# Exploring a minibinder for a pentatricopeptide repeat protein

The target is a pentatricopeptide repeat-containing protein from Poaceae, the grasses.

Target sequence: MAFSASAAALLALPFPSSSSDDSDEFKPLSAPTVPEPVPASPPPPQQRRQRQWLNLERDCNVEMKALARAGDVDEVVDLFAELRRRFAAGAGVAPNVLCYNTLLSALADAGRVQEVGGVFEEMREWGVAPNVSTLNILVKVHAFRASNFEAAYDVIRQMQGLGVEPDVGTYSTLITGLCRAGRLDEAWGLLESMVEEGCLPMVHTYTPIVQGYCREGRIHEAMELMDGMERVGCPPNVVTYNVLIRALCDHARFDEVEQVLVDSSTKGWKPTVVTYNTYMHGLCKEGMVNEALKQLDVMRAEGLDPTAFTLSIILNCLCHNSMISEAISYLERSTALNLCAGVVAYNTVMSRLCDMGRWPGVLKLMTDMIKKG

Starting binder sequence: MEEEIERRLQGSSSGKREFLQELMAEYYELFKKEVKEELDDSDDEDDDDLIEILAESPDNLESMFVRILKKYLNN

Structure prediction before any mutation:
């Protein structure tokens, strides 16, 4: 029998599914927050209790955000439930719009759509006024998870009845959802509507449309849109250029990738690690091993440090081109080469060894990584 | 190290299972931590294909674990 009862025991090893739903929202442009120092002497008891009470809600929201970033959605729910229970018992402050939005966002990102609706209804029952951030979370749920744009428009109308108007984020979320669903004509119509209502498009409004053109193979139209962005004073950023570079790579148009990179300084953007990872990945998919290794050297010469993605790309490239010994050598020499080999890199090589039936090699690499720490 | 791995794989069925389960559990915790850190460090500009590969990697690791267990314990 190919599958045994021991596989059931292995399946008891947890691995959170949140990694499949993770987006880059957890790395927004927020500045680092420095905690306030603890006062040198305690204030009078009444003032200490008032200050603690005024800070409790903020502290809970900060912790909820941290838990959400760690992918611990159930812990976010539990912390919120504790805040609510303490308030009901007279021992704390009522959850505010910030706490509700953090919970709604965490549930939405985890795909727990039914719970989002329930939390929003609770928010209204408790008299906590929704804001534009609340609107944007709800629109995102309908536009991204359900591709139910009628429900998203209904939410907008409902929130307008509550005095909450859509903003650039609302329109950008809808446009992104329409573009992901392949409904570019509707995305353009919505872009026109937002301009008519006085909401000015931003780079993150246009980039999903650029990506939509790229997904349909309409690279010329994507380039024309990017040129148009420059003319209206909304120049593409590195995210937009990475979308274009990926599309060029998908069509093996590497000469044009090189030209985009050469033009980067005159166009006012700077390639990042992500840019080179995208390019190297594209080269690897075409079997261009030496060209990918050249780009690794180029990115390091630019002062950019390889990531786990970078090494995984190179190792996968070597493995698929029957260069498994070279891949193992890269892992063994990674510290000396200033390449930070993590378990993702090890998994790439282990997967290939597994396919080749070289089981002792797989176990050796597991053990080596555990020992490394 | 290779000698220690071979020694542990020469043991009884329950000894081999314990060794493999301990190894896999330890490796799985390292894997979870590093996958989460890399996804947290990625942003909207990251290549969707690379992000998808990383997001699918837990299933790939589980598949490898099953195949290893089948190789060493289903006899």
């Amino acid at each position: 029998m190919a599958f045994s009862a021991s596989a059931a025991a292995l399946l008891a090893l947890p691995f959170p599914s949140s990694s499949s739903d993770d987006s880059d929202e957890f790395k927004p442009l927020s500045a680092p927050t420095v905690p306030e120092p603890v006062p040198a002497s305690p204030p009078p008891p009444q003032q200490r209790r008032q200050r603690q009470w005024l800070n409790l809600e903020r502290d809970c929201n900060v912790e909820m955000k941290a838990l959400a970033r760690a992918g611990d959605v159930d812990e976010v729910v539990d912390l919120f439930a504790e805040l609510r229970r303490r308030f009901a018992a007279g021992a704390g402050v009522a959850p505010n719009v910030l706490c509700y939005n953090t919970l709604l966002s965490a549930l939405a990102d985890a795909g727990r759509v039914q719970e989002v609706g329930g939390v929003f209804e609770e928010m209204r029952e408790w008299g906590v006024a929704p804001n534009v951030s609340t609107l944007n979370i709800l629109v995102k749920v309908h536009a991204f998870r359900a591709s139910n744009f009628e429900a998203a428009y209904d939410v907008i109308r409902q929130m307008q009845g509550l005095g909450v108007e859509p903003d650039v984020g609302t329109y950008s979320t809808l446009i992104t959802g329409l573009c992901r669903a392949g409904r570019l004509d509707e995305a353009w119509g919505l872009l026109e509507s937002m301009v008519e209502e006085g909401c000015l498009p931003m780079v993150h409004t246009y980039t999903p449309i650029v990506q939509g053109y790229c997904r349909e193979g309409r690279i010329h139209e994507a380039m024309e849109l990017m040129d148009g962005m420059e003319r209206v004073g909304c120049p593409p950023n590195v995210v937009t250029y990475n979308v274009l570079i990926r599309a060029l790579c998908d069509h093996a148009r590497f000469d044009e990738v090189e030209q985009v990179l050469v033009d980067s300084s005159t166009k006012g953007w700077k390639p990042t690690v992500v840019t080179y990872n995208t390019y190297m990945h594209g080269l690897c998919k075409e079997g261009m091993v030496n060209e990918a290794l050249k780009q690794l050297d180029v990115m390091r010469a630019e002062g950019l440090d390889p990531t786990a993605f970078t090494l995984s790309i190179i190792l996968n490239c070597l493995c698929h081109n029957s260069m498994i010994s070279e891949a193992i050598s890269y892992l063994e020499r990674s510290t000396a080469l200033n390449l930070c080999a993590g378990v993702v890199a090890y998994n790439t090589v282990m997967s290939r060894l597994c396919d080749m039936g070289r089981w002792p090699g797989v176990l050796k690499l597991m053990t080596d990584m555990i020992k490394k720490g | 190290m290779e000698e220690e791995i071979e020694r542990r794989l020469q043991g009884s069925s329950s000894g081999k299972r314990e060794f493999l389960q301990e190894l896999m559990a330890e490796y799985y915790e390292l894997f979870k931590k590093e996958v989460k850190e890399e996804l947290d460090d990625s942003d909207d500009e990251d290549d969707d294909d690379l992000i998808e590969i990383l997001a699918e990697s837990p299933d790939n690791l589980e598949s490898m674990f099953v195949r290893i267990l089948k190789k060493y314990l289903n006899n």

Every structure and binding outcome here is a computed prediction, not a measurement.

## Round 1: Y27→F, F65→K

Problem: Binder Y27, in helix 2, hydrogen-bonds to target N347 amid V343, M350, M366, M369 and I370. Binder F65, in helix 3, touches target M366. How do Y27→F and F65→K fare?

Solution: Predicted binding is reduced, so the starting design remains the reference, the best so far. The pose shifts, F27 keeps its hydrophobic partners but loses N347, and K65 finds no stable contact. Either loss could be responsible.

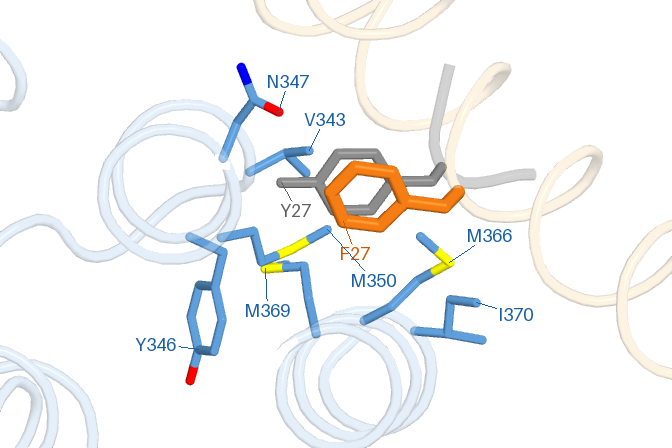
Y27→F beside target N347, M350 and M366, with the old side chain gray, the new one orange and target residues blue. These views use one predicted model apiece and draw its polar contacts as dashes; some don't hold up in repeat predictions, and the text doesn't count them.

## Round 2: M1→S, S42→Q, N74→T

Problem: The binder's M1 rests on target T367 and K371, while its S42 and N74 have no lasting partners. What comes of M1→S, S42→Q and N74→T?

Solution: Predicted binding is essentially unchanged, and the reference stays. S1 and T74 make no stable contact, and Q42 grazes target F309. The methionine may be dispensable, though new binder contacts with target F3 and S4 could mask its loss.

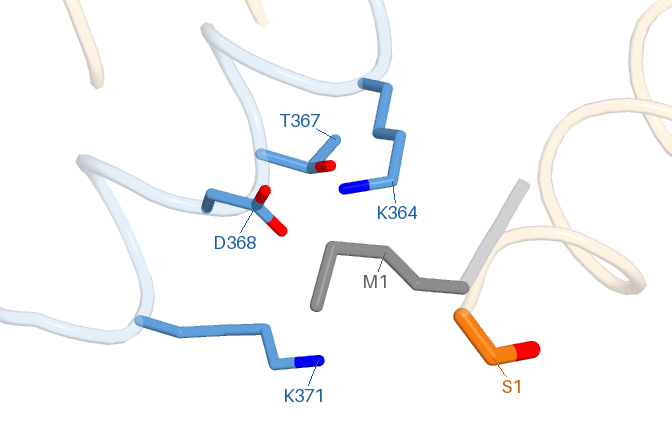
M1→S near target T367 and K371.

## Round 3: M24→F, I51→K

Problem: Neither binder M24, in helix 2, nor I51, in helix 3, consistently touches the target. Do M24→F and I51→K matter?

Solution: The pair is computed to be favorable and becomes the reference. In a shifted pose, F24 lies against target M366, while K51 stays unengaged. Aromatic rings pair well with methionine, making F24 the likelier contributor, although it is not tested alone.

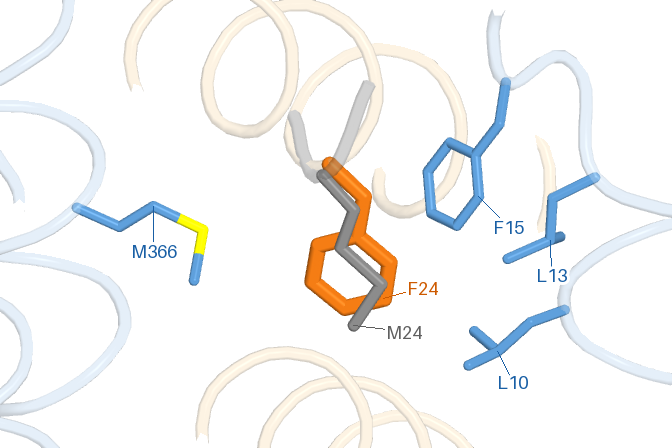
M24→F with target M366, L10, L13 and F15.

## Round 4: D40→E, K71→H

Problem: Binder D40, in helix 2, brushes target A70, and binder K71, in helix 3, leans on target W359. What do D40→E and K71→H do?

Solution: They leave predicted binding about the same, and neither is kept. The pose shifts, E40 settles against A70, and H71 adds a hydrogen bond to W359. Extra contacts need not bring a net gain.

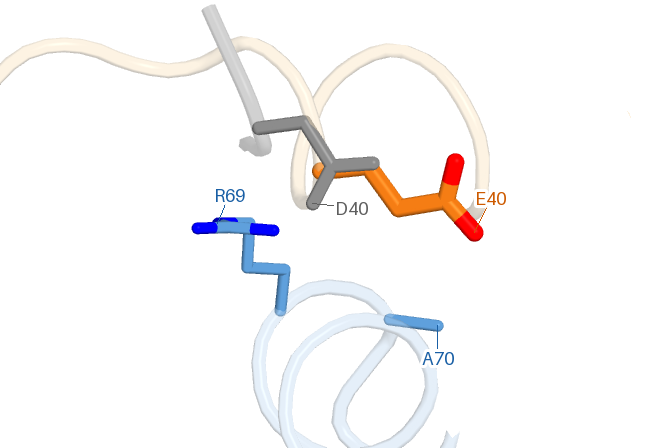
D40→E next to target R69 and A70.

## Round 5: F24→A, E34→D, R67→N

Problem: Binder F24 touches target M366, and binder E34 hydrogen-bonds to the backbone of target V343 and V344. In helix 3, R67 contacts target C354 and W359 and forms a salt bridge with D355. What follows from F24→A, E34→D and R67→N?

Solution: Predicted binding is sharply reduced, and the reference stands. No reliable pose emerges. All three side chains get shorter and may fall short of their partners, but their effects cannot be separated.

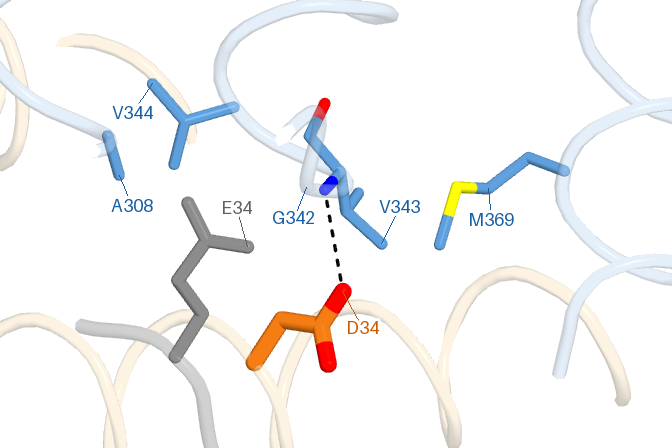
E34→D by target G342, V343 and V344.

## Round 6: Y27→F, D49→L

Problem: Binder Y27 hydrogen-bonds to target N347. Binder D49, in helix 3, forms a salt bridge with target R246, hydrogen-bonds to H281 and touches F309. How does Y27→F combine with D49→L?

Solution: The combination is computed to be unfavorable and is dropped. In a shifted pose, F27 still touches N347 but cannot hydrogen-bond, while L49 only skims target R246 and V274. Both variants containing F27 fall behind, suggesting that the hydroxyl matters, though each carries another substitution.

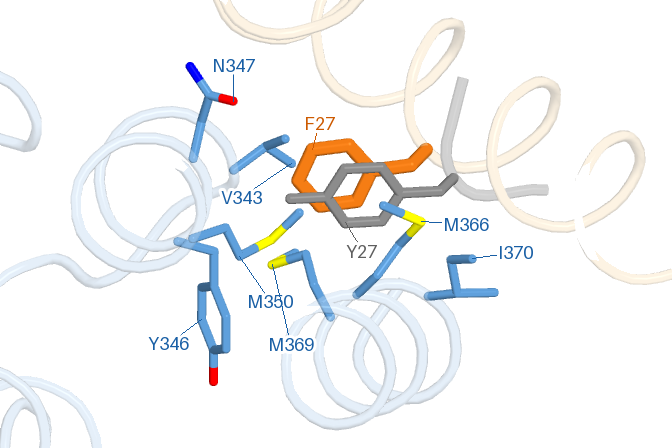
Y27→F among target V343, N347, M350 and I370.

## Round 7: L23→Q, D49→L

Problem: Binder L23, in helix 2, sits against target M366, T367 and I370, and binder D49 engages target R246, H281 and F309. What about L23→Q with D49→L?

Solution: The reference holds, as predicted binding is reduced. Q23 loses M366, and L49 touches only target N277, while binder E52 takes over the R246 salt bridge. Polar glutamine may suit this greasy patch poorly, but D49→L could share the blame.

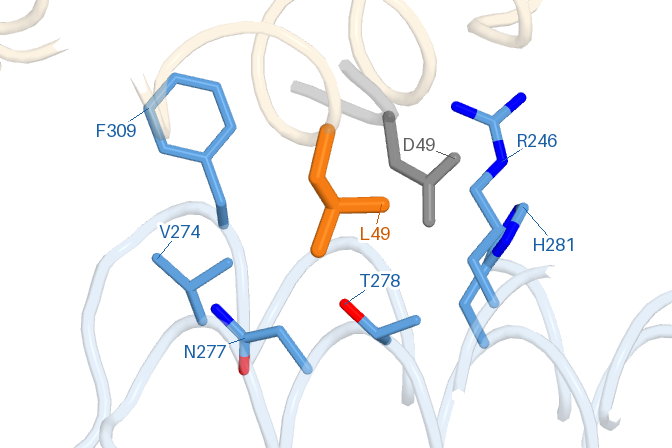
D49→L with target R246, N277, H281 and F309.

## Round 8: D40→E, D49→L, I53→F

Problem: Binder D40 grazes target A70, binder D49 engages target R246, H281 and F309, and binder I53, also in helix 3, touches F309. Where do D40→E, D49→L and I53→F lead?

Solution: Predicted binding is improved, and all three enter the reference. F53 reaches target F309, S312 and V344, L49 lies against H281 and F309, and binder E52 pairs with R246. E40 only brushes target R69 and A70.

D49→L also appears in two weaker variants, so its setting seems to matter. Plausibly, the larger ring at 53 completes a hydrophobic cluster around F309 that leucine can join.

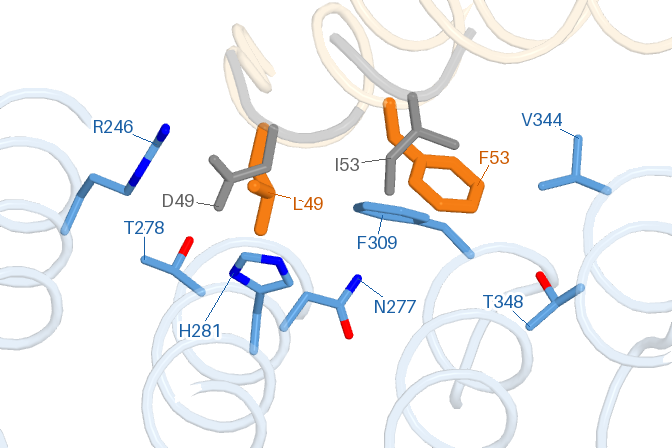
D49→L and I53→F around target H281, F309 and V344.

## Round 9: F24→L, L30→F

Problem: In binder helix 2, F24 meets target M366, and L30 meets target I370 and G373. What happens when F24→L and L30→F move the aromatic ring along the helix?

Solution: The swap is computed to be unfavorable and is not kept. L24 still touches M366, and F30 trades I370 for target M369. Binder L23, Y27 and E34 each lose a contact, so the bulkier F30 may disturb its neighbors, though losing the ring at 24 could also count.

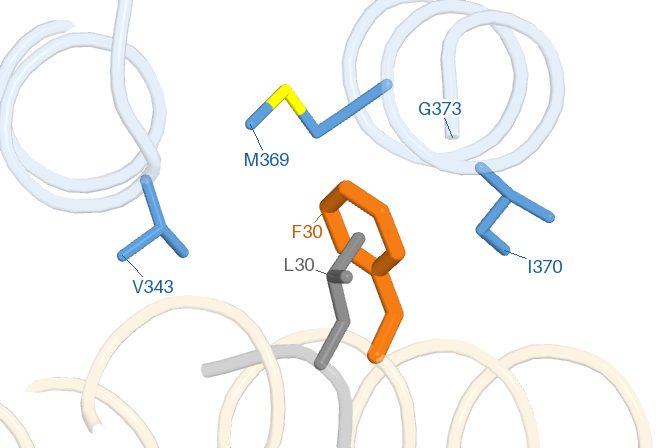
L30→F beside target M369, I370 and G373.

## Round 10: Y27→Q, D48→T, F53→L

Problem: Binder Y27 bonds to target N347 amid hydrophobic residues, binder D48 hydrogen-bonds to target Q211, and binder F53 covers target F309, S312 and V344. What is the effect of Y27→Q, D48→T and F53→L?

Solution: Predicted binding is greatly reduced, with no dependable pose, and the reference stays. Removing two aromatic rings probably strips packing from separate parts of the interface, and the Q211 bond may go too.

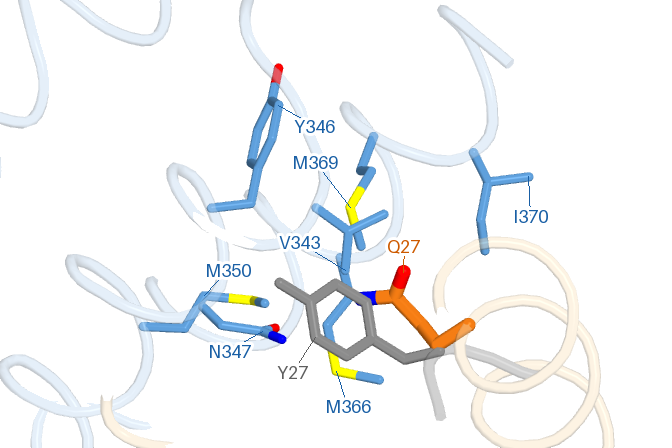
Y27→Q with target N347, M350, M366 and I370.

## Round 11: Y27→D, D44→A

Problem: Binder Y27 contacts target N347 and the surrounding methionines, while binder D44, in the loop between helices 2 and 3, has no regular partner. How do Y27→D and D44→A perform?

Solution: They are computed to be strongly unfavorable and are discarded. The complex cannot be modelled with confidence. Y27→D is the likelier cause, since it puts a short, charged side chain into a largely hydrophobic site.

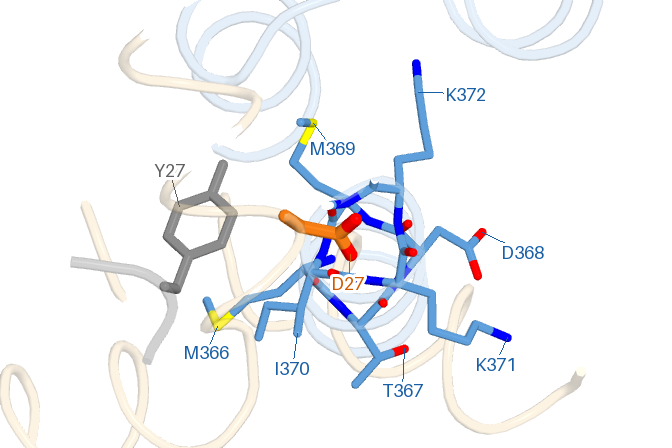
Y27→D overlaid on the reference pose, near target M366, M369 and I370.

## Round 12: E38→M, K71→H

Problem: Binder E38, in helix 2, just reaches target A308, and binder K71 rests on target W359. What do E38→M and K71→H bring?

Solution: Predicted binding is improved, making this the reference. M38 nestles against target A308, F309 and V344, and H71 hydrogen-bonds to W359. K71→H brought no net gain alongside D40→E in round 4, which points tentatively to M38. A flexible, nonpolar methionine should suit this patch better than a charged glutamate.

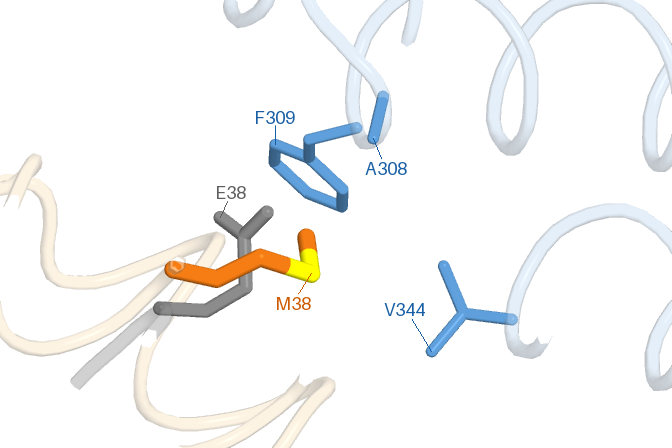
E38→M against target A308, F309 and V344.

## Round 13: Y28→G, E45→P

Problem: Binder Y28, in helix 2, has no persistent target contact, and the binder's loop residue E45 skims target V238, V239 and V274. What results from Y28→G and E45→P?

Solution: Predicted binding is heavily reduced, no trustworthy pose appears, and the reference stands. Such sparse contacts do not explain the drop. Glycine may destabilize the helix, or proline may restrict the loop.

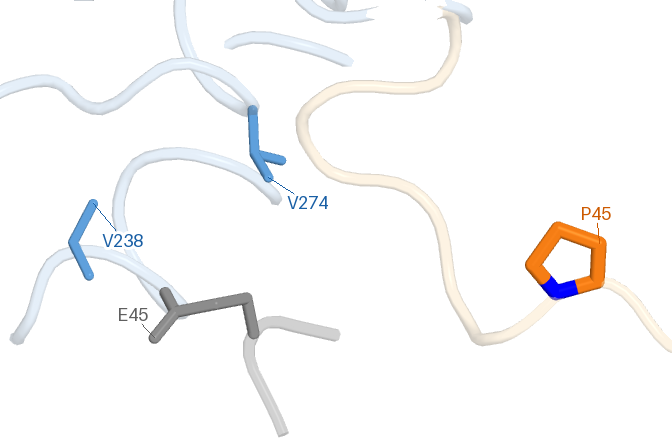
E45→P superimposed on the reference pose, by target V238 and V274.

## Round 14: L30→V, E34→V

Problem: Binder L30 touches target I370 and G373, while binder E34 lies along target G342 and bonds to the backbone of V343 and V344. How does helix 2 respond to L30→V and E34→V?

Solution: The pair is computed to be highly unfavorable and is set aside, with no convincing pose. Valine's side chain cannot make glutamate's hydrogen bonds, and its branched shape fits helices less well. Either could contribute.

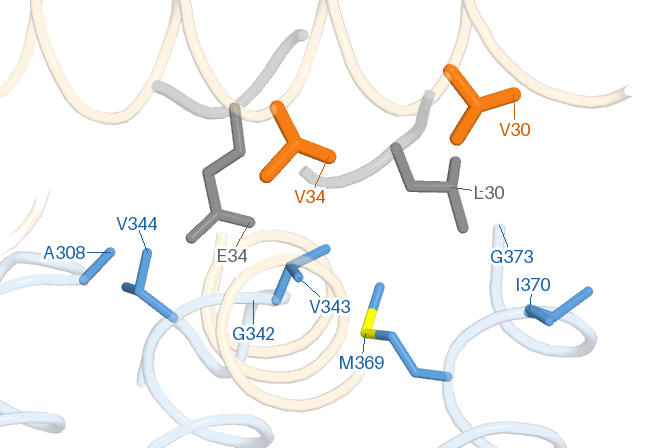
L30→V and E34→V laid onto the reference pose, with target V343, V344 and I370.

## Round 15: K32→A, D46→N

Problem: Binder K32, in helix 2, lacks a stable partner, and the binder's loop residue D46 touches target V239. What difference do K32→A and D46→N make?

Solution: Predicted binding is reduced, and neither is adopted. A32 and N46 make no lasting contact. Losing V239 may contribute, but the contacts offer only a thin explanation.

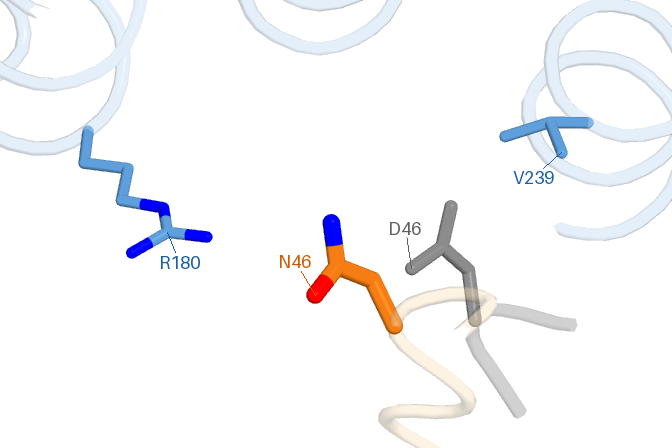
D46→N near target R180 and V239.

## The resulting design

The round 12 design is the best overall, with predicted binding greatly improved over the start and a confidently modelled interface. It carries M24→F, E38→M, D40→E, D49→L, I51→K, I53→F and K71→H.

Final binder sequence: MEEEIERRLQGSSSGKREFLQELFAEYYELFKKEVKEMLEDSDDEDDDLLKEFLAESPDNLESMFVRILKHYLNN

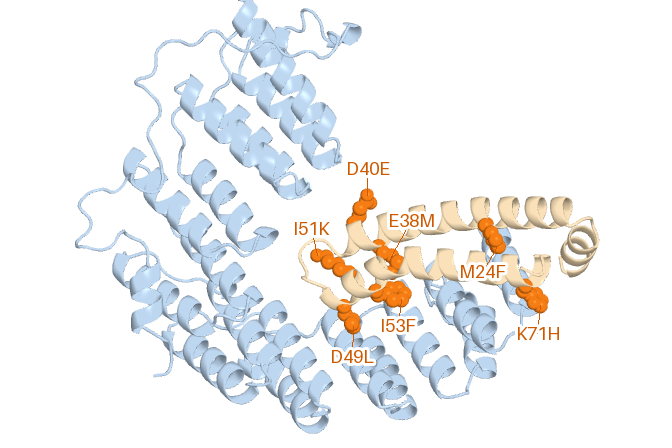
The final complex, with the target pale blue, the binder pale orange and side chains that differ from the start as orange spheres.

## What this target wants from a binder

The predictions favor hydrophobic coverage of two patches, though substitutions made together leave individual roles inferred. Around target M366 and I370, they favor leucines at binder 23 and 30, phenylalanine at 24 and 65, and tyrosine at 27, whose hydroxyl reaches target N347. Around target F309 and V344, they favor nonpolar M38, L49 and F53 together, with binder E52 pairing with nearby target R246.

Polar anchors with enough reach complete the modelled interface. Binder E34 bonds to the backbone of target V343 and V344, and binder R67 pairs with target D355. Binder I68, H71 and Y72 gather on target W359, with lysine also tolerated at 71.

The predictions argue against replacing binder Y27, shortening the polar anchors, or putting polar side chains on the hydrophobic patches. They also counsel caution with glycine in helix 2 and proline in the following loop, even at positions that hardly meet the target.